Interviewer: The target is a TerB family tellurite resistance protein from Bacteroidota, with this sequence: MSFSDFTTYHGIKVPKVHYLHLIQVARADGKIDRQEMAILHKEGRRFGLTDAEIDNLIEKEKDHQYHPPYSLDDKFEDLFYIAEMMLADDVINDDELRLLRRFAIEVGFDDRAIEILEEVLIGGIRNMESEEELLKKFKTELFKNNG

The starting minibinder is: SSQEELERAIDELFERHRVLAEEMRREGAGKAEIDYLIARAIRKTLRGMGDEFSKKELRYIFQQAMARLRRHMQ

Here is the predicted structure of the unmutated complex.
Amino acid sequence: MSFSDFTTYHGIKVPKVHYLHLIQVARADGKIDRQEMAILHKEGRRFGLTDAEIDNLIEKEKDHQYHPPYSLDDKFEDLFYIAEMMLADDVINDDELRLLRRFAIEVGFDDRAIEILEEVLIGGIRNMESEEELLKKFKTELFKNNG
Amino acid sequence: SSQEELERAIDELFERHRVLAEEMRREGAGKAEIDYLIARAIRKTLRGMGDEFSKKELRYIFQQAMARLRRHMQ
Repeated sequence: MSFSDFTTYHGIKVPKVHYLHLIQVARADGKIDRQEMAILHKEGRRFGLTDAEIDNLIEKEKDHQYHPPYSLDDKFEDLFYIAEMMLADDVINDDELRLLRRFAIEVGFDDRAIEILEEVLIGGIRNMESEEELLKKFKTELFKNNG
Repeated sequence: SSQEELERAIDELFERHRVLAEEMRREGAGKAEIDYLIARAIRKTLRGMGDEFSKKELRYIFQQAMARLRRHMQ
């Protein structure tokens, strides 16, 4: 079993693979800046990792480049779980938002799609909406003005 | 829903997840991990209560239950 995705404590699932994707995106420039490193440690501790284990995981991921999924649904799923992870305490700061936007770019979304994503994800997660509900909202808004 | 319904929901979520959080701590989980897993569990529960509470009420319940839990687990 890899670190990626597994059932933890009393059946509460934790989608750990998306944390690995976040590390891969943060490393895309060849190094991780101080603010991004702080985010990765914050999120990694939520998965039960020590700071030393997080550092080791980041080092191991240096040879893994993020490969965005093909489908819109899978692209949205990656972003949903990253946003949900960042909003676990109902707060997303500017550094986290910037990293989320960077992730959306790496997934393949353009500026218009990213604006819709931010509004849909942040509002929807705070309002207890499911990934399925938010995907429908996203598609509706994304395709709205093609007439 | 009334203020009484909101307080009942908060109390029920707190008591259920207090027991879980104490079990996690006893098993060696750290504060950040417990906080995150419980937040996810409470959100999952609240997603099923959209017929009983407005979106603003659901967010309020989440915030109050988590605040109470965080104080308890100090």

Designer: Every structure and every effect on binding described here is computed, not measured.

Interviewer: The first step combines L20V, L37E and R59K. Binder Leu20 rests on target His10, Leu37 on target Tyr9 and Ile12, and Arg59 forms a salt bridge with target Asp90. What happens to affinity?

Designer: Predicted affinity falls sharply, so the starting design remains the baseline. Val20 and Glu37 make no lasting contact, and Lys59 only grazes the target. Binder Arg40 also loses its bonds to target Lys13 and Glu84. A charge at position 37 probably suits that greasy patch poorly, though any of the edits could contribute.

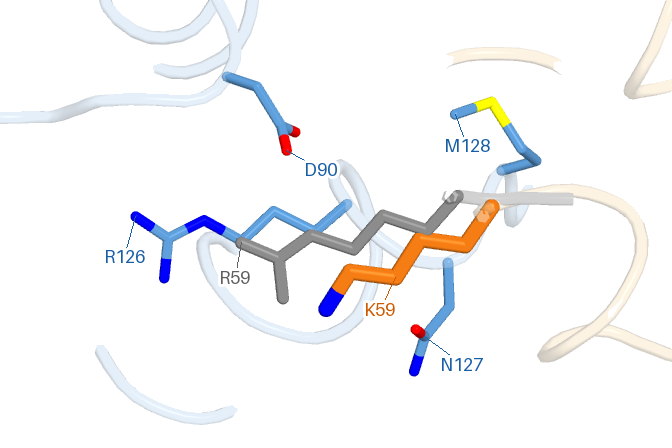
R59K near target Asp90, Arg126 and Asn127, with the old side chain gray, the new one orange and target residues blue. Only one of the repeated predictions is pictured each time, with dashes for its possible hydrogen bonds; some don't hold up in repeat predictions, and the text doesn't count them.

Interviewer: Next come A32K, L37F and R47K. Binder Ala32 touches target Arg45, Leu37 covers target Tyr9 and Ile12, and Arg47 pairs with target Glu84 while leaning on Met128. Is the target held more firmly?

Designer: No, far less firmly in the prediction, and the edits are dropped. The binder cannot be placed reliably on the target, so there are no new contacts to explain why.

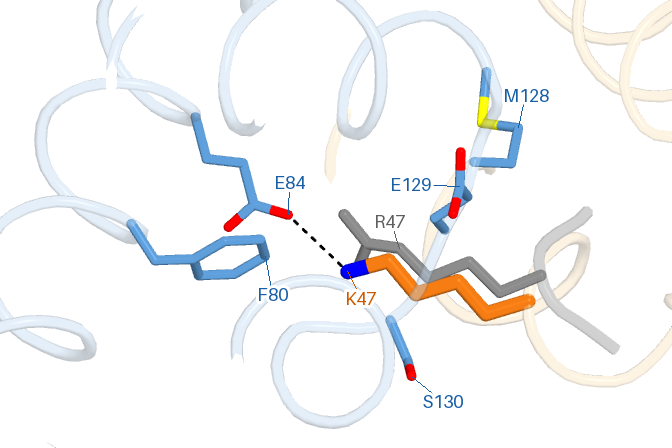
R47K with target Phe80, Glu84, Met128, Glu129 and Ser130.

Interviewer: Take R59V alone. Binder Arg59 pairs with target Asp90, but also lies against the similarly charged target Arg126. Should the variant keep, gain or lose binding?

Designer: It is expected to lose binding, so Arg59 stays. Val59 touches target Asn127, and the salt bridge is gone. That bridge is apparently worth more than relief from the nearby positive charge.

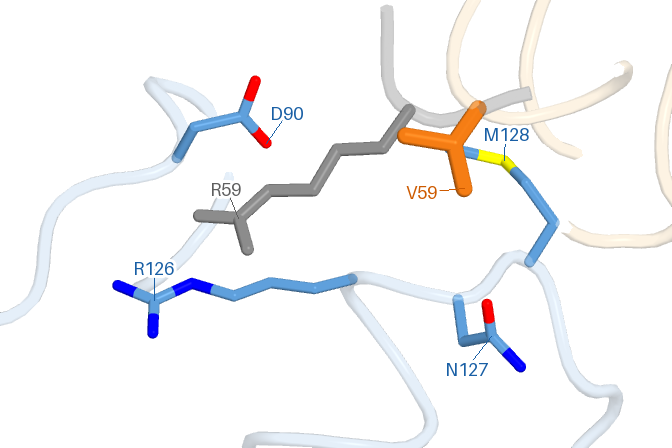
R59V with target Asp90, Arg126 and Asn127.

Interviewer: Now E27D, R59K and R70M. Binder Glu27 lies against target Tyr9, Arg59 bridges to target Asp90, and Arg70 brushes target Asp89. Does this gain or lose affinity against the baseline?

Designer: It loses a great deal of predicted affinity and is set aside. Asp27 adds a hydrogen bond to Tyr9, Met70 has no stable contact, and Lys59 only skims Asp90. Lysine keeps the charge but may lack arginine's reach and forked hydrogen-bonding tip, although its effect is not isolated here.

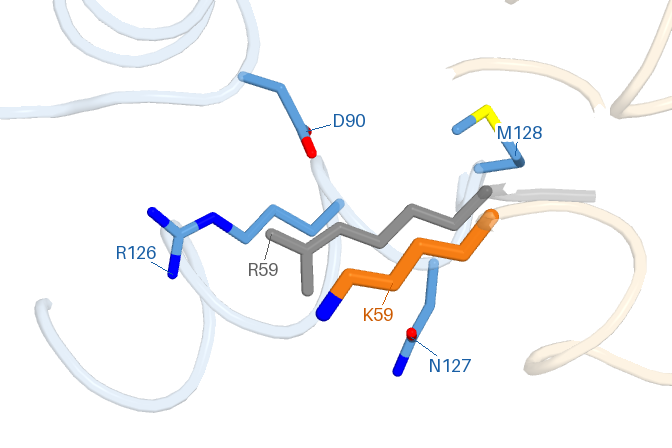
R59K with target Asp90, Arg126, Asn127 and Met128.

Interviewer: Consider Y36M, L37Y and R43S. Binder Tyr36 nestles among target Arg46, Phe47, Met85 and Ala88, and Leu37 meets target Tyr9 and Ile12. Binder Arg43 bonds to the target's Leu87 backbone and Asp90, and touches Met128. How does affinity respond?

Designer: Computed affinity drops steeply, and the baseline stands. No trustworthy bound arrangement emerges. Losing an aromatic ring and a well-connected arginine together plausibly removes too much support.

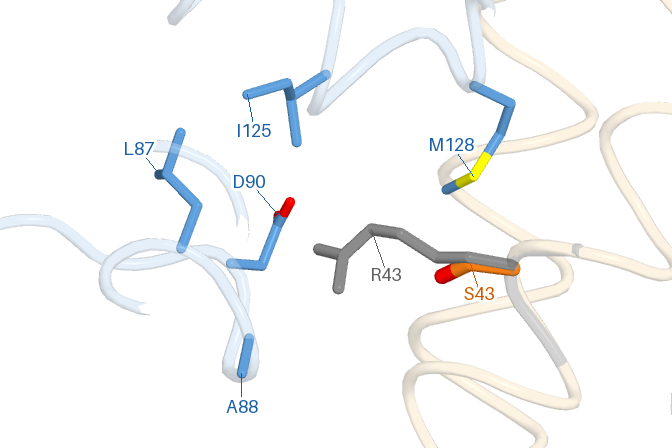
R43S, with the variant laid onto the earlier design's pose, near target Leu87, Asp90 and Met128.

Interviewer: The next step is A29L, E33Q and R47Q. Binder Ala29, in a loop, touches target Tyr9. In the second helix, Glu33 lies along target Arg46, Phe47 and Gly48, and Arg47 meets target Glu84 and Met128. Is the hold firmer than the baseline's?

Designer: Yes, it is predicted to be firmer, and all three edits enter the baseline. Leu29 and Gln33 keep the same partners, while Gln47 gives up the salt bridge and lies along target Met128, Glu129 and Ser130. Target His10 gains contacts with binder Glu23 and Met24, plus a hydrogen bond from Glu27. Better seating of the first helix may explain the gain, but no single edit can claim it.

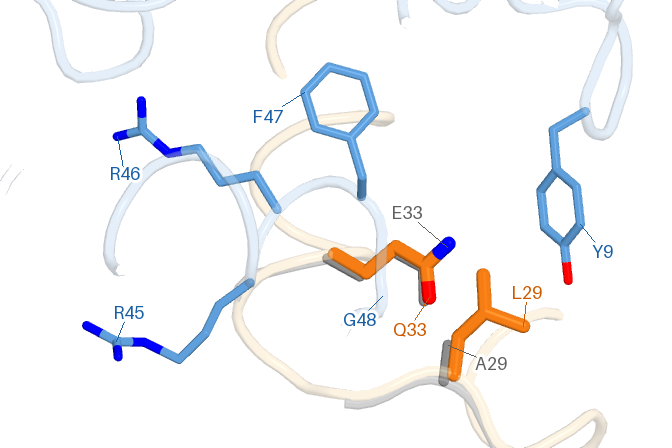
E33Q and A29L with target Tyr9, Arg46, Phe47 and Gly48.

Interviewer: Then E27N, L29F and R43M. Binder Glu27 bonds to target His10, and Leu29 touches target Tyr9. Binder Arg43 engages the target's Leu87 and Ile125 backbones, Asp90 and Met128. Is binding kept, gained or lost?

Designer: The prediction is a loss, so the baseline holds. The binder docks differently, with Asn27 at target Gln35 and Ile39, Phe29 also at Ile39, and Met43 among target Asp78, Tyr81, Ile82 and Met85. Methionine cannot reproduce arginine's polar bonds, which may help fix the original orientation.

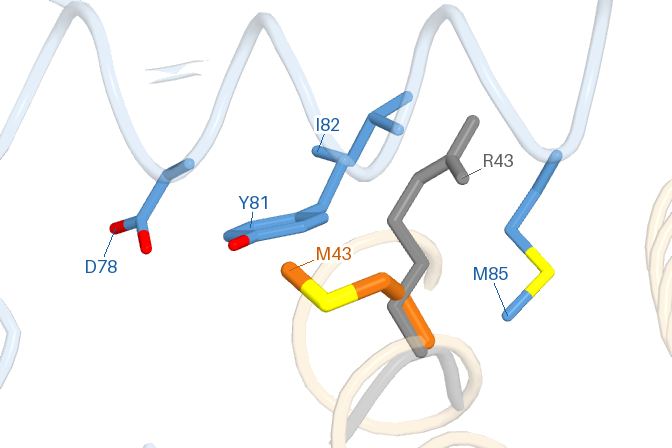
R43M, with the old binder laid onto the new pose, near target Asp78, Tyr81, Ile82 and Met85.

Interviewer: K56S changes binder Lys56, a third-helix residue with no regular target partner. Does it gain or lose affinity?

Designer: Neither; modelled affinity is about the same, and the edit is not kept. Ser56 has no partner either, which probably explains the indifference.

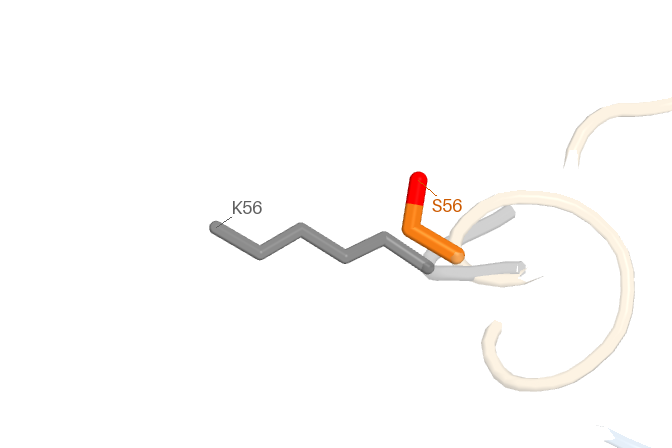
K56S, with no target residue close enough to draw.

Interviewer: Q63L replaces binder Gln63, which hydrogen-bonds to target Asp90 from the third helix. What is the effect on affinity?

Designer: Predicted affinity increases, and Leu63 joins the baseline. It rests against Asp90 without the hydrogen bond, while binder Tyr36 loses touch with target Met85. These contacts don't readily explain the gain. Leucine favors helices, and an exposed hydrogen bond competes with water, so the trade may cost little.

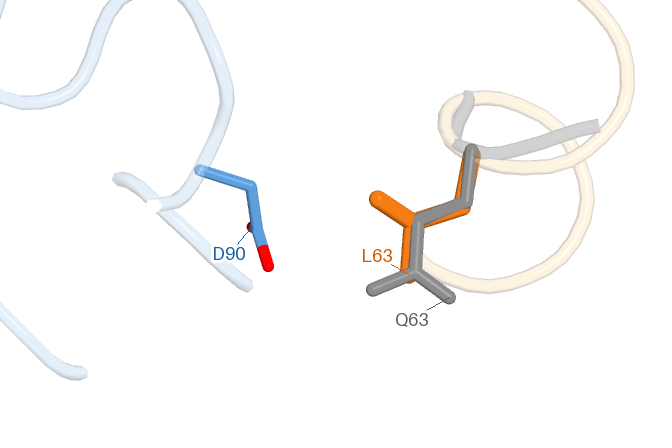
Q63L with target Asp90.

Interviewer: Now E7N, H17Y and A41G. Binder Glu7 and His17 have no consistent target contact, while Ala41 sits against target Ile12. Is the target bound more firmly?

Designer: No, about as firmly by the computation, so the baseline is unchanged. Asn7 and Tyr17 stay unengaged, and Gly41 only brushes Ile12. The alanine's small contact seems dispensable, at least in this combination.

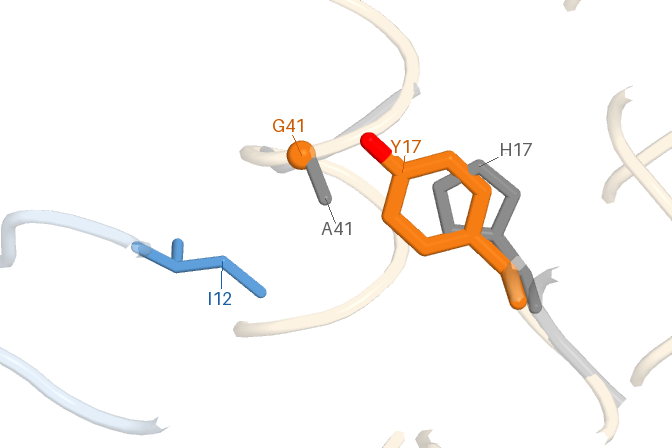
A41G and H17Y with target Ile12.

Interviewer: A39I enlarges binder Ala39, in the second helix, which just reaches target Ala88. Would you expect it to keep, gain or lose binding?

Designer: It is expected to lose heavily, and Ala39 stays. Ile39 ends up lightly touching target Tyr9, a different part of the surface. The branched side chain may not fit the original space, forcing the binder to shift.

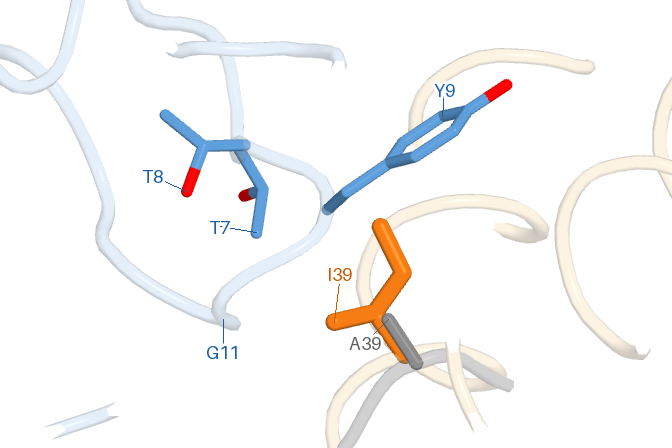
A39I, with the old binder laid onto the new pose, near target Thr7, Thr8, Tyr9 and Gly11.

Interviewer: Next are Q47L, L58I and R59Q. Binder Gln47 lines target Met128, Glu129 and Ser130, Leu58 also touches Met128, and Arg59 pairs with target Asp90. Is affinity gained or lost?

Designer: Much of the predicted affinity is lost, and none of these carries forward. Leu47 keeps Glu129 and Ser130 but leaves Met128, which Ile58 still touches. Gln59 offers Asp90 a neutral hydrogen bond. Losing the salt bridge is a likely contributor, consistent with the earlier replacements of Arg59.

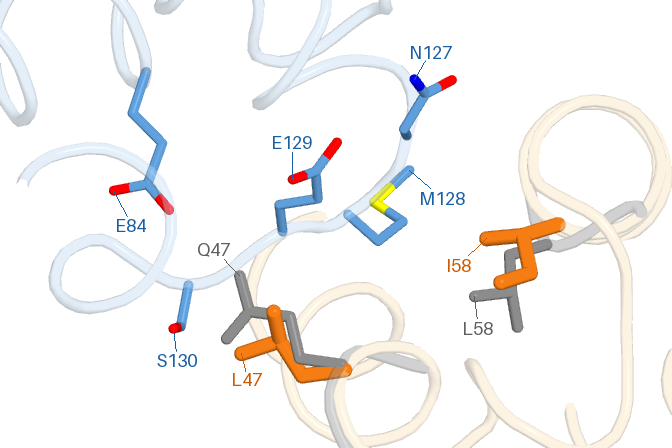
Q47L and L58I with target Met128, Glu129 and Ser130.

Interviewer: H17Y now comes alone, at a first-helix binder position with no settled target contact. How does it affect affinity?

Designer: There is no discernible effect on computed affinity, so His17 remains. Tyr17 also makes no lasting contact, so the larger ring presumably has nothing to add.

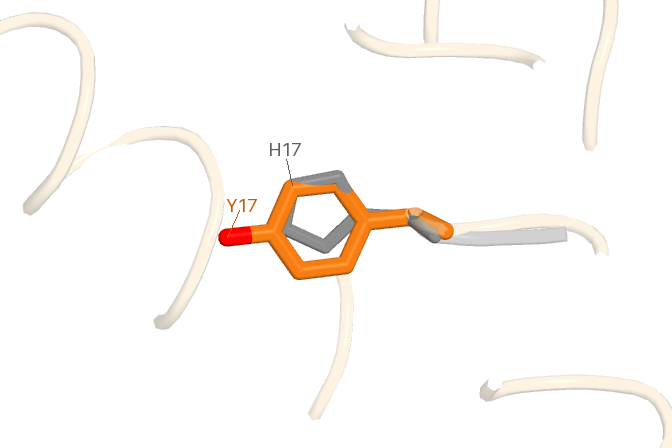
H17Y, with no target residue near enough to show.

Interviewer: L46M, L58A and F62L change binder Leu46, Leu58 and Phe62, which all press against target Met128. Does that give a firmer hold?

Designer: No, the modelled hold is far weaker, and the baseline stays. The binder's placement is too uncertain to read contacts from. Shrinking two of these side chains probably undoes the hydrophobic cradle around Met128, and may loosen the binder's own helices.

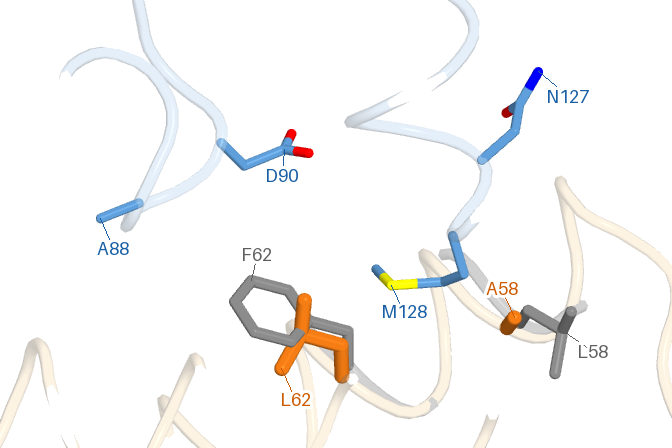
F62L and L58A, with the variant laid onto the earlier design's pose, near target Asp90, Asn127 and Met128.

Interviewer: E4P replaces binder Glu4, near the start of the first helix and without a target partner. Does it keep, gain or lose binding?

Designer: It is predicted to keep it, and is not adopted. Pro4 is equally unengaged. Proline disrupts the middle of a helix but is often tolerated in the first turn, which may apply here.

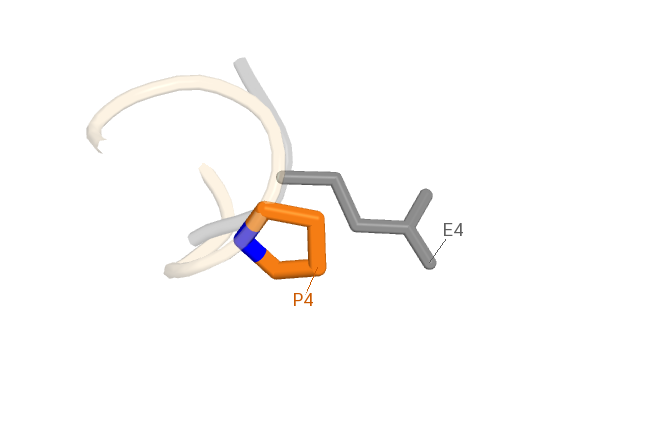
E4P, with no target residue within drawing range.

Interviewer: Y60W changes binder Tyr60, in the third helix, which has no persistent target contact. Does affinity rise or fall?

Designer: Neither; predicted affinity is conserved, and Tyr60 stays. Trp60 finds no partner either, so the extra aromatic surface apparently goes unused.

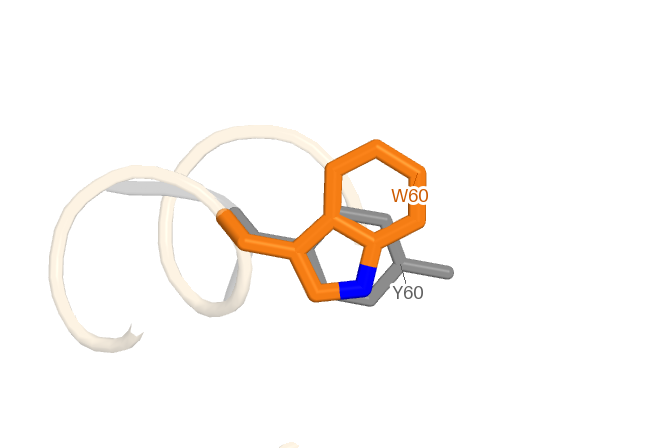
Y60W, with no target residue close enough to appear.

Interviewer: Which design is best overall?

Designer: The one carrying A29L, E33Q, R47Q and Q63L. It is predicted to bind far better than the start, with a confidently modelled interface. Its sequence is: SSQEELERAIDELFERHRVLAEEMRREGLGKAQIDYLIARAIRKTLQGMGDEFSKKELRYIFLQAMARLRRHMQ

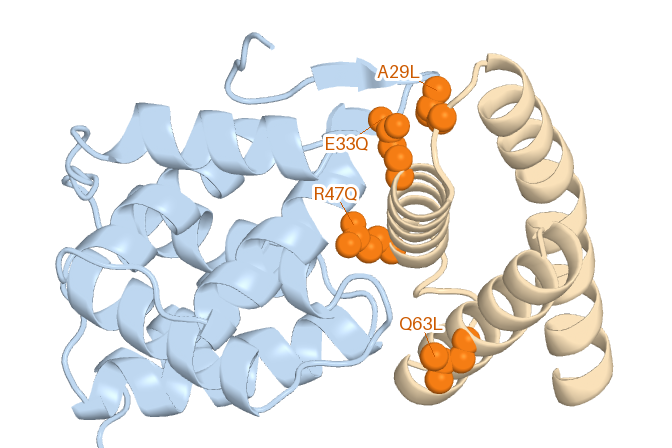
The whole final complex, with the target pale blue, the binder pale orange and side chains that differ from the start as orange spheres.

Interviewer: What does this target want from a binder?

Designer: The predictions favor large hydrophobic side chains around target Met128, supplied by binder Leu46, Leu58 and Phe62. They also favor an aromatic Tyr36 by target Phe47 and an aliphatic Leu37 on target Tyr9 and Ile12, with the first helix meeting target His10. The evidence for these comes from contacts and combined edits, as it does for Leu29 and neutral glutamines at binder positions 33 and 47.

Binder arginines supply the main polar links: Arg40 to target Glu84 and the Lys13 backbone, Arg43 to the target's Leu87 and Ile125 backbones, and Arg59 to target Asp90. Single edits give the clearest guidance, favoring arginine over valine at binder position 59, leucine over glutamine at 63, and small alanine over isoleucine at 39.

The predictions argue against breaking the Arg59 salt bridge or crowding position 39 and, less directly, against replacing Arg43, putting charge or a ring at 37, or shrinking the cradle around target Met128. The edits at binder positions 4, 7, 17, 56 and 60, outside the interface, make little predicted difference.